Reading a nanobody interface against a DUF192 domain protein, one variant at a time

The target here is a DUF192 domain-containing protein from Methylomonas, and the site is chemically mixed. An exposed tryptophan sits on a strand and wants nonpolar company. Next to it are two arginines that call for negative charge, but a glutamate close by repels that same charge. Around them run loops with small nonpolar residues, a proline and backbone groups that can take part in hydrogen bonds. A binder has to satisfy all of this at once. The structures and outcomes below were all computed from models of the interface; nothing was measured at the bench.

Target sequence: MALWVSVAADRDSRERGLMHRRELGRREGMLFVYPSARRISIWMKNTLLPLDVLFLDDSGRVVAILDNLPPCRRDPCRVYQMARATKYMLEVNAGFAADNGISIGQALALPEVPYVEE

The binder is a nanobody, numbered by simple count along the chain shown rather than by an antibody scheme.

Starting binder: QVKLQESGGGLVQPGGSLRLSCASSVPLSSIEAMGWYRQAPGKQRELVAGIATDGEISYADSVKGRFTISRDDAKNTVFLQMNSLTTEDTAVYYCNAVVTKRGRRTEYWGQGTQVTVSS

Predicted complex (target, then binder):
């Protein structure tokens, strides 16, 4: 399935993410890009939609999946941290990975990202 | 290889309208999904609207109700009708096409067309 991908490659856009979105199309996703690999920590604060989160290595290969993360509208919000360092994280609708048969080790094509900011 | 050519950008006053066109060098039926993205100075490129061959359409929240994406298969062209424009809509608008062949995903981008909303 082809995705329309928005890229979050600076600090402000990564922090905002998909917060406050009331809809996310079945073909929509947000790719978070960091300047260097790290053990990414995320939360679902102010995220109104349940999401799948796919962590990708430099070649676009899935190294971890957090499936069906629930919305979090009020503190405290759970923090989810990767065990492995990655540079890329893709957020999509909950159920996307299962519906598309996506598993760890599968390669996904990444969009071009011309600029990455701390 | 898909070539995309945008047209229809320009200068318009707030509250005005513009219609962008994106002509494809190949039939639209051979393209899995097309979309319009925009990039304002100092900002990341963002999805504005998308249209897929299965009929699925998506809009950014900031443009819902004001923008309409459509396609004309006979002309190999996708359109973006932009109404009720504000200064926040000022950006370069890019056409995007996604083609999947033999499990390989390829994206194609147009050169972009400038939209400037200013009084």
């Amino acid at each position: 399935m082809a995705l329309w991908v928005s890229v979050a490659a600076d600090r402000d856009s990564r922090e905002r993410g998909l917060m406050h979105r009331r809809e996310l199309g079945r073909r929509e996703g947000m790719l978070f890009v960091y300047p260097s690999a790290r053990r990414i920590s995320i939360w679902m604060k102010n995220t109104l939609l349940p999401l799948d989160v796919l962590f990708l290595d430099d070649s676009g290969r899935v190294v971890a999946i957090l499936d069906n993360l629930p919305p979090c509208r009020r503190d405290p919000c759970r923090v989810y941290q990767m065990a492995r360092a990655t540079k890329y994280m893709l957020e999509v609708n909950a159920g996307f990975a299962a519906d598309n048969g996506i598993s760890i080790g599968q390669a996904l094509a990444l969009p071009e990202v011309p600029y990455v900011e701390e | 290889q898909v070539k995309l050519q945008e047209s229809g950008g320009g200068l318009v006053q707030p509250g005005g309208s513009l219609r962008l066109s994106c002509a494809s060098s190949v039939p639209l039926s051979s393209i899995e999904a097309m979309g319009w993205y925009r990039q304002a100075p100092g900002k990341q490129r963002e999805l504005v609207a998308g249209i897929a061959t299965d009929g699925e359409i998506s809009y950014a929240d900031s443009v819902k109700g004001r923008f309409t994406i459509s396609r004309d298969d006979a002309k190999n062209t996708v359109f973006l009708q932009m109404n009720s424009l504000t200064t926040e809509d000022t950006a370069v608008y890019y056409c995007n096409a996604v083609v999947t062949k033999r499990g390989r995903r390829t994206e194609y981008w147009g050169q972009g067309t400038q939209v400037t909303v200013s009084s």

In the starting model, binder A33, A52 and S58 pack against target W4. Binder E32, D54 and E56 form salt bridges with target R27, and E56 also reaches R26. Binder V98 and R105, in the third loop (CDR3), cover target A2 and A109, and E107 lies against P111. Each variant below was built on the current lead, which at first is this starting binder.

The first variant was G35V. G35 is in CDR1 and only just met target W4. Variant G35V, predicted target affinity versus the current lead: lower. The model did not settle on a docked arrangement, so there are no new contacts to read. A likely reason is that a branched side chain crowds a spot where glycine left room.

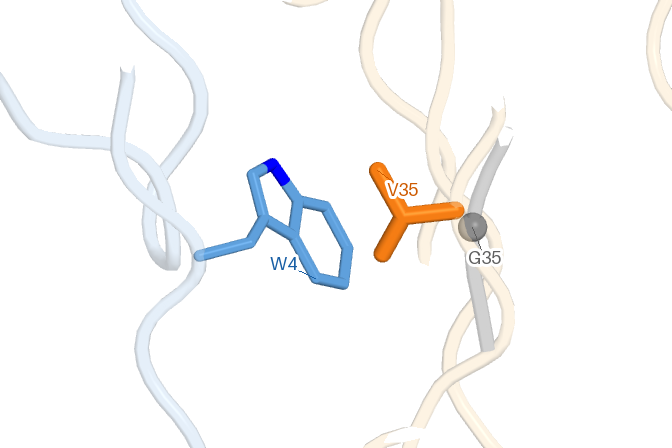
Close-up of G35V beside target W4, with the old side chain in gray, the new one in orange and the target residue in blue. Dashes in these pictures mark polar contacts in a single prediction; the discussion ignores those that don't recur across predictions.

Next came D54E in CDR2. D54 made a salt bridge with target R27. Relative to the current lead, D54E was predicted to make the binder a poorer binder of the target. No trustworthy pose came out. The charge is unchanged, so the extra length of glutamate is the probable problem.

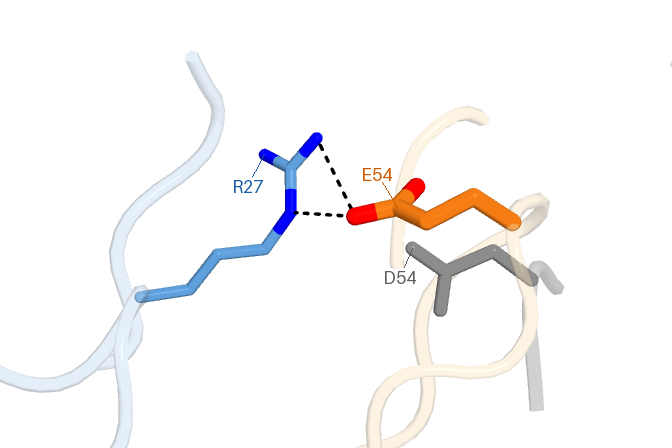
Close-up of D54E and target R27.

A52D followed, also in CDR2, where A52 packed on target W4 and R27. With A52D on the binder, predicted affinity decreased relative to the current lead. The modelled placement was again too uncertain to interpret. An acid should suit R27, so the cost may lie in putting a charge against the tryptophan.

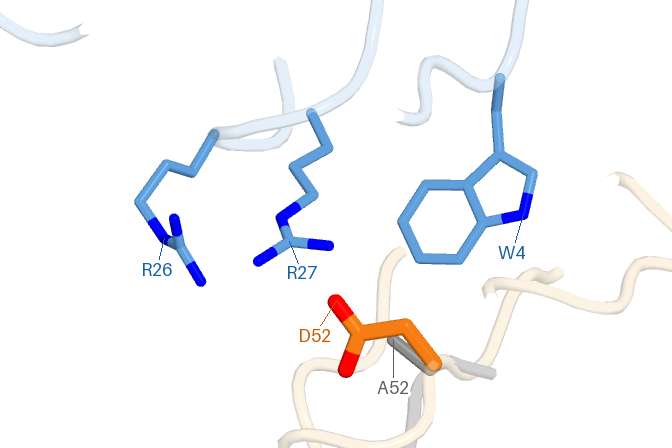
Close-up of A52D with target W4, R26 and R27.

The next variant combined three replacements: G35I, A52S and V98L. G35 was barely in reach of W4, A52 packed on W4 and R27, and V98 in CDR3 packed on target A2. A binder carrying all three was expected to lose affinity for the target. The model gave no dependable contacts. The bulkier side chain at 35 may have crowded the site, as valine seemed to, but the other two edits could share the blame.

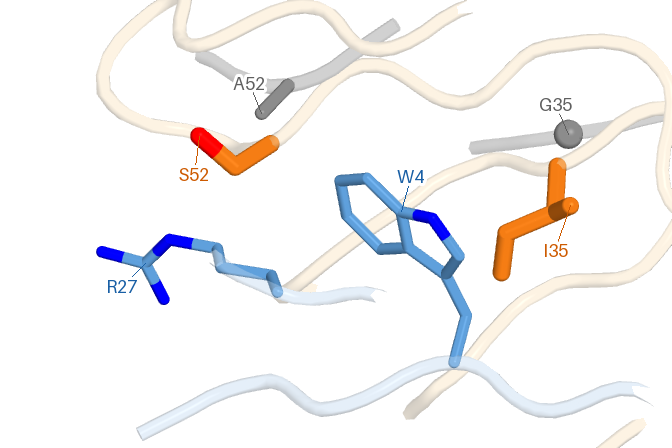
Close-up of A52S and G35I with target W4 and R27.

G50V tested another glycine, this one in CDR2 and just touching target W4. Following G50V, the binder was predicted to bind the target much less tightly. No reliable docked model remained. As at position 35, added bulk beside the tryptophan is the plausible cause.

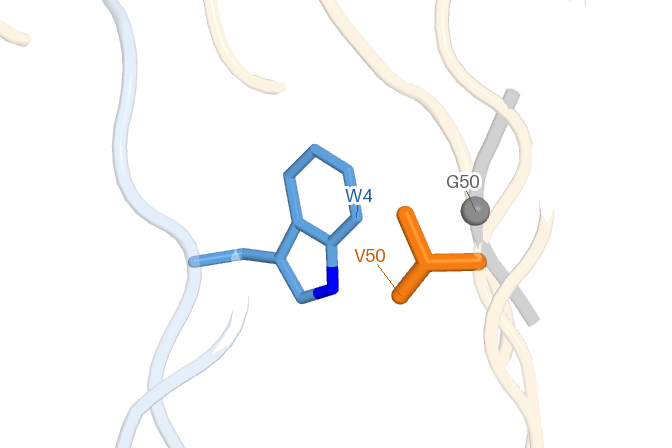
Close-up of G50V beside target W4.

Then four replacements went in together: E32T, G50S, D54E and E107S. E32 packed on target A2, hydrogen-bonded to its backbone and formed a salt bridge with R27. G50 grazed W4, D54 was paired with R27, and E107 packed on P111. The set as a whole was predicted to weaken binding to the target strongly. The pose was not confident. Losing the negative charge of E32 near R27 may have hurt, but the four effects can't be separated.

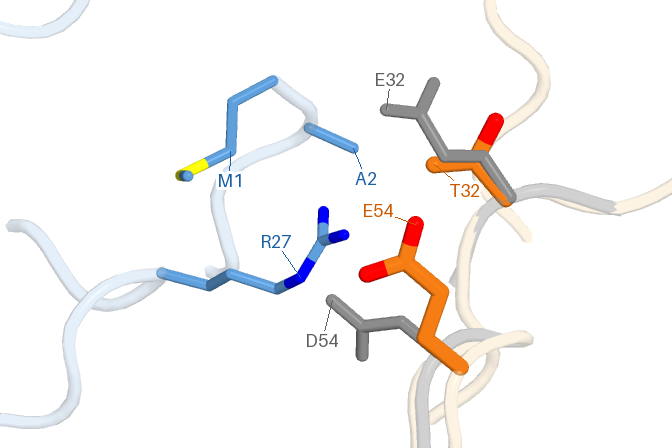
Close-up of E32T and D54E, laid onto the earlier design's pose, with target M1, A2 and R27.

Another four-part variant carried A33L, S58E, G103M and E107F. A33 packed on target W4. S58 packed on W4 and E28 and hydrogen-bonded to E28. G103 had no lasting contact, and E107 packed on P111. Predicted target affinity versus the current lead: higher. All four replacements were carried forward.

In the new model, L33 covered target A2, L3, W4 and R27, while F107 lay on A109, L110 and P111. M103 still touched nothing steadily. E58 packed on W4 and G25 but put its negative charge near that of E28. The salt bridge from E32 to R27 was lost. The gain probably comes from the larger nonpolar surface, though no single edit was isolated.

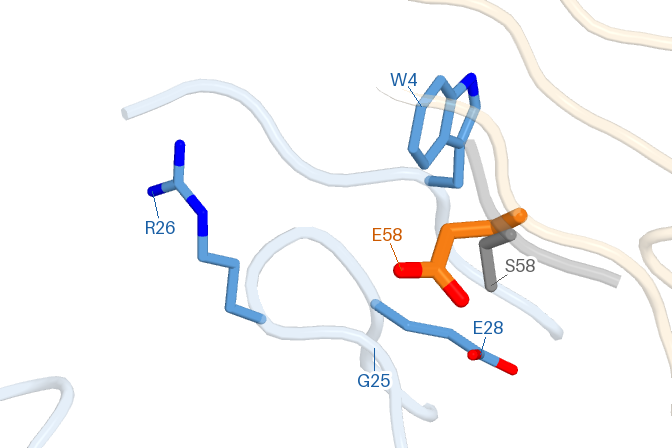
Close-up of S58E with target W4, G25, R26 and E28.

On that lead, I51L, D54N, E56F and E58A were combined, all in CDR2. I51 barely met W4, D54 paired with R27, E56 packed on R26 and formed salt bridges with R26 and R27, and E58 packed on W4 and G25 close to E28. Relative to the current lead, the combination was predicted to make a far poorer binder of the target. No pose could be relied on. Three acids were removed beside two arginines, which fits the loss, although the share of each is unknown.

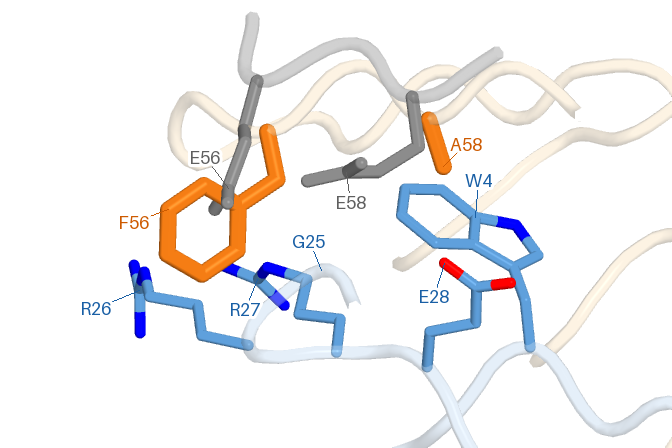
Close-up of E56F and E58A, laid onto the earlier design's pose, with target W4, G25, R26, R27 and E28.

The next set was L33I, G50L, R105P and F107L. L33 packed on A2, L3, W4 and R27, G50 was at the edge of W4, R105 packed on M1 and A2, and F107 covered A109, L110 and P111. With these four on the binder, predicted affinity decreased sharply relative to the current lead. The model left the new contacts unresolved. Bulk at position 50 is one suspect, and the loss of the aromatic ring at 107 is another.

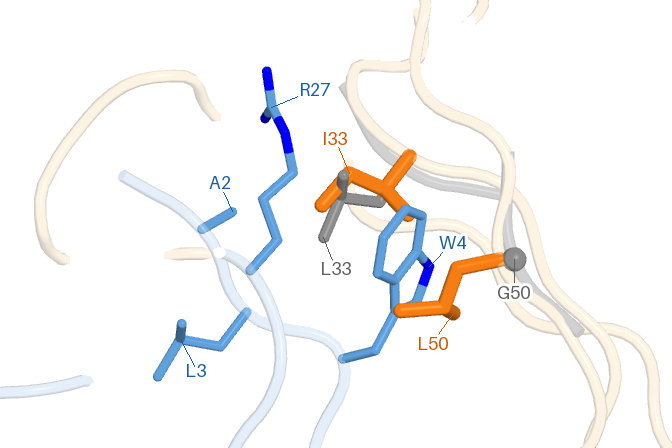
Close-up of L33I and G50L, laid onto the earlier design's pose, with target A2, L3, W4 and R27.

E32S, G35L, G50L and D54A were then tried together. E32 packed on A2 and hydrogen-bonded to its backbone, G35 and G50 each just touched W4, and D54 held R27 by a salt bridge. A binder with this set was expected to lose much of its affinity for the target. Nothing confident could be said about its contacts. Two acids were gone and two glycines had been filled, so both charge and crowding may contribute.

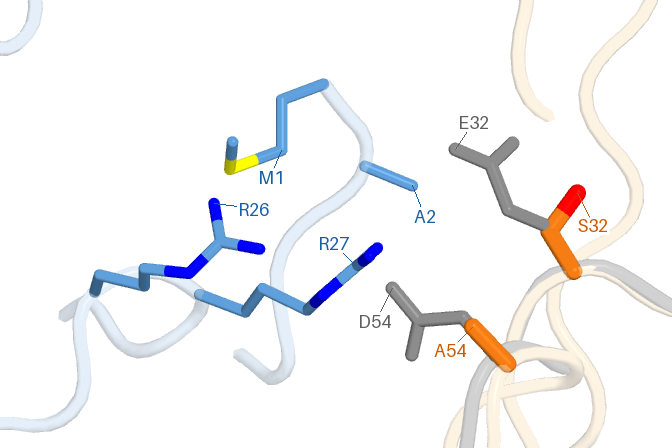
Close-up of E32S and D54A, laid onto the earlier design's pose, with target M1, A2, R26 and R27.

Another variant joined L33F, A52S and F107L. L33 packed on A2, L3, W4 and R27, A52 on W4 and R27, and F107 on A109, L110 and P111. Following these replacements, the binder was predicted to bind the target far less tightly. The docked position was uncertain, so the contacts don't explain which edit did the harm. A poor fit of the larger ring at 33 is only one possibility.

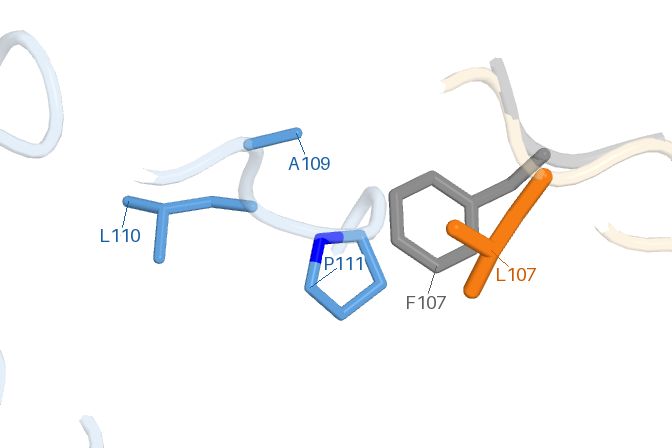
Close-up of F107L, laid onto the earlier design's pose, with target A109, L110 and P111.

E56D, I57T and F107Q came next. E56 packed on R26 and formed salt bridges with R26 and R27, I57 had no steady contact, and F107 packed on A109, L110 and P111. Together they were predicted to strengthen binding to the target by a large margin, and all three were carried forward.

The whole pose shifted. D56 kept both salt bridges, the backbone of T57 hydrogen-bonded to R26, and Q107 packed on W4 while its side chain hydrogen-bonded to the backbone of V5. The side chain of E58 also gained a hydrogen bond to the backbone of R26. More polar groups finding partners is a fair explanation, but credit can't be divided among the three.

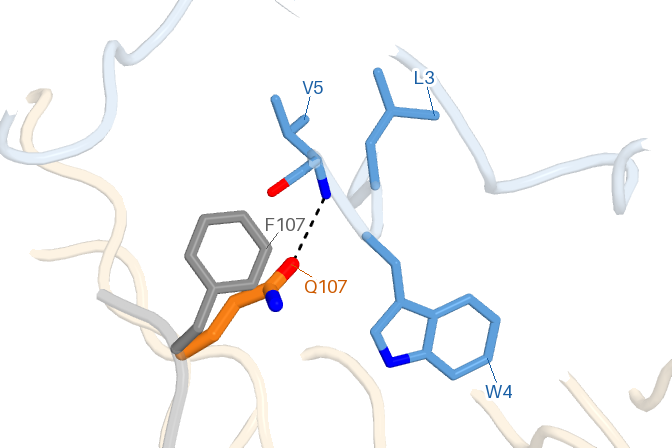
Close-up of F107Q, with the old binder laid onto the new pose, and target L3, W4 and V5.

V98T was a single replacement in CDR3. In the new pose V98 packed on target W4. Variant V98T, predicted target affinity versus the current lead: much lower. T98 had no steady contact. D54 regained its salt bridge with R27, but Y37 lost both its packing on W4 and its hydrogen bond to E28. Threonine is close to valine in size but more polar, which probably suits the tryptophan less.

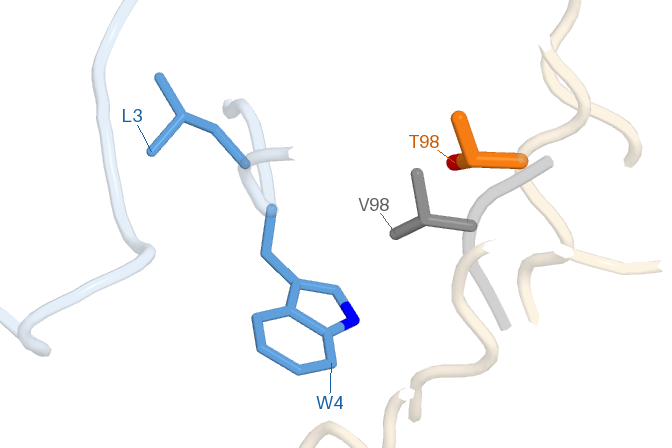
Close-up of V98T with target L3 and W4.

E32D, D56E and Q107D were then combined. E32 packed on A2, D56 bridged R26 and R27, and Q107 packed on W4 and hydrogen-bonded to the backbone of V5. Relative to the current lead, this was predicted to be a poorer binder of the target. The pose moved again. E56 still paired with both arginines, but D32 scarcely met A2 and D107 only skimmed P111. The lost contacts of the shorter side chains at 32 and 107 may matter, though the edits weren't separated.

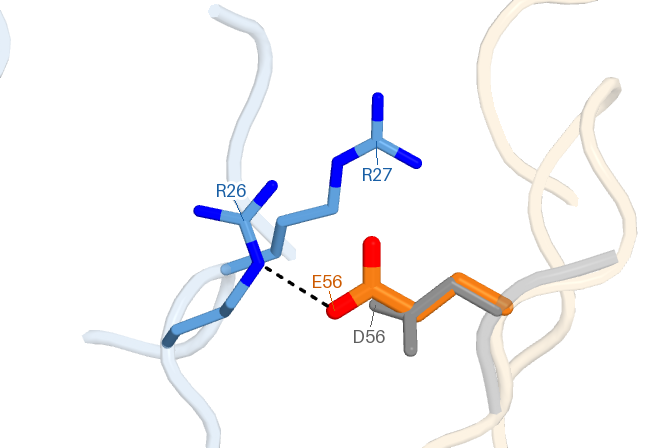
Close-up of D56E, with the old binder laid onto the new pose, and target R26 and R27.

G35S put the smallest polar side chain at position 35, where glycine lightly touched W4. With G35S on the binder, predicted affinity decreased greatly relative to the current lead. S35 had no steady contact of its own, and hydrogen bonds from Y37 to E28 and from N96 to W4 disappeared, as did the packing of R104 on E112. Even a small side chain seems to disturb this spot.

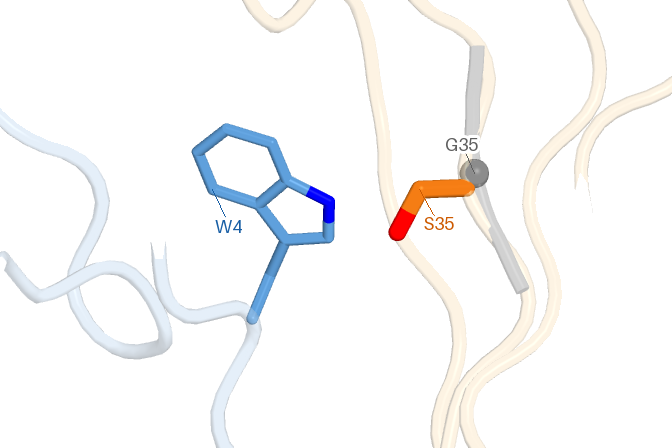
Close-up of G35S beside target W4.

R105Y changed a CDR3 residue that packed on V5 and A109, hydrogen-bonded through its side chain to the backbone of L3, and paired backbone to backbone with L110. A binder carrying R105Y was expected to gain affinity for the target, and the replacement was carried forward.

Y105 kept the backbone pairing, packed on L3, V5, A109, L110 and P111, and hydrogen-bonded to the backbone of both L3 and V5. Q107 lost its packing on W4, and Y37 its hydrogen bond to E28. Tyrosine's aromatic ring and polar hydroxyl probably suit a nonpolar patch with exposed backbone.

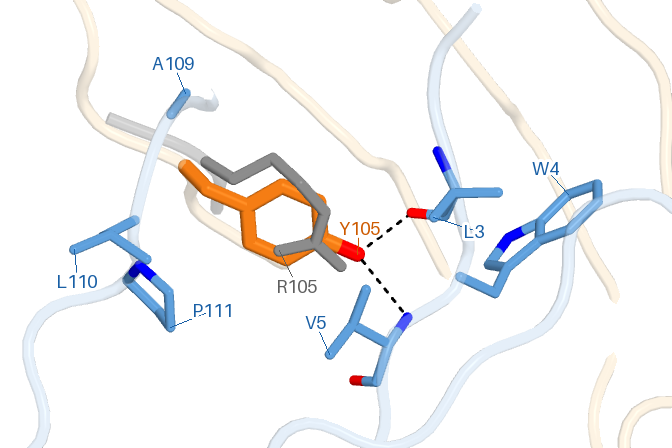
Close-up of R105Y with target L3, W4, V5, A109, L110 and P111.

That R105Y variant is the overall best, and it is predicted to bind far better than the starting binder. It differs from the start by A33L, E56D, I57T, S58E, G103M, R105Y and E107Q.

Best binder: QVKLQESGGGLVQPGGSLRLSCASSVPLSSIELMGWYRQAPGKQRELVAGIATDGDTEYADSVKGRFTISRDDAKNTVFLQMNSLTTEDTAVYYCNAVVTKRMRYTQYWGQGTQVTVSS

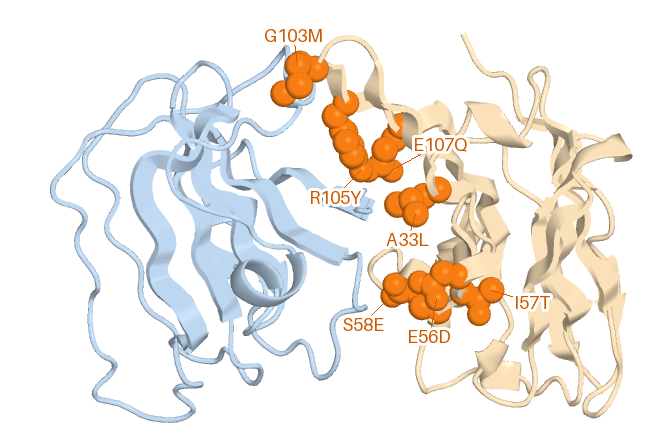
The whole final complex, with the target in pale blue, the binder in pale orange and the side chains that differ from the start as orange spheres.

What the predictions favor is a binder that treats this target as three neighboring patches. Around W4 they favor snug nonpolar contact: leucine at 33 and valine at 98. Threonine at 98 lost on its own, while the other residues tried at 33 and 98 lost only in company, so those are weaker evidence. Glycine should stay at 35 and 50, since every replacement there lost, including valine alone at each position and serine alone at 35. Alanine at 52 is also safer than aspartate.

At R26 and R27, they favor an acid at 56. Aspartate is in the best binder, and glutamate also made both salt bridges. Keep aspartate at 54, because even glutamate lost there, although its salt bridge is absent from the best model. Glutamate at 58 is a compromise: it reaches the backbone of R26 and R27 but sits near the like charge of E28.

Along the loop from A107 to P111, tyrosine at 105 has the clearest support, having been tested alone. M103 packs on A107, L108 and A109 in the best model, though its own effect was never isolated. At 107, glutamine hydrogen-bonds to the backbone of V5. Phenylalanine there was part of an earlier gain, while leucine, serine and aspartate appeared only in losing sets. Above all, avoid filling the glycines near W4 or stripping away the acids that face the arginines.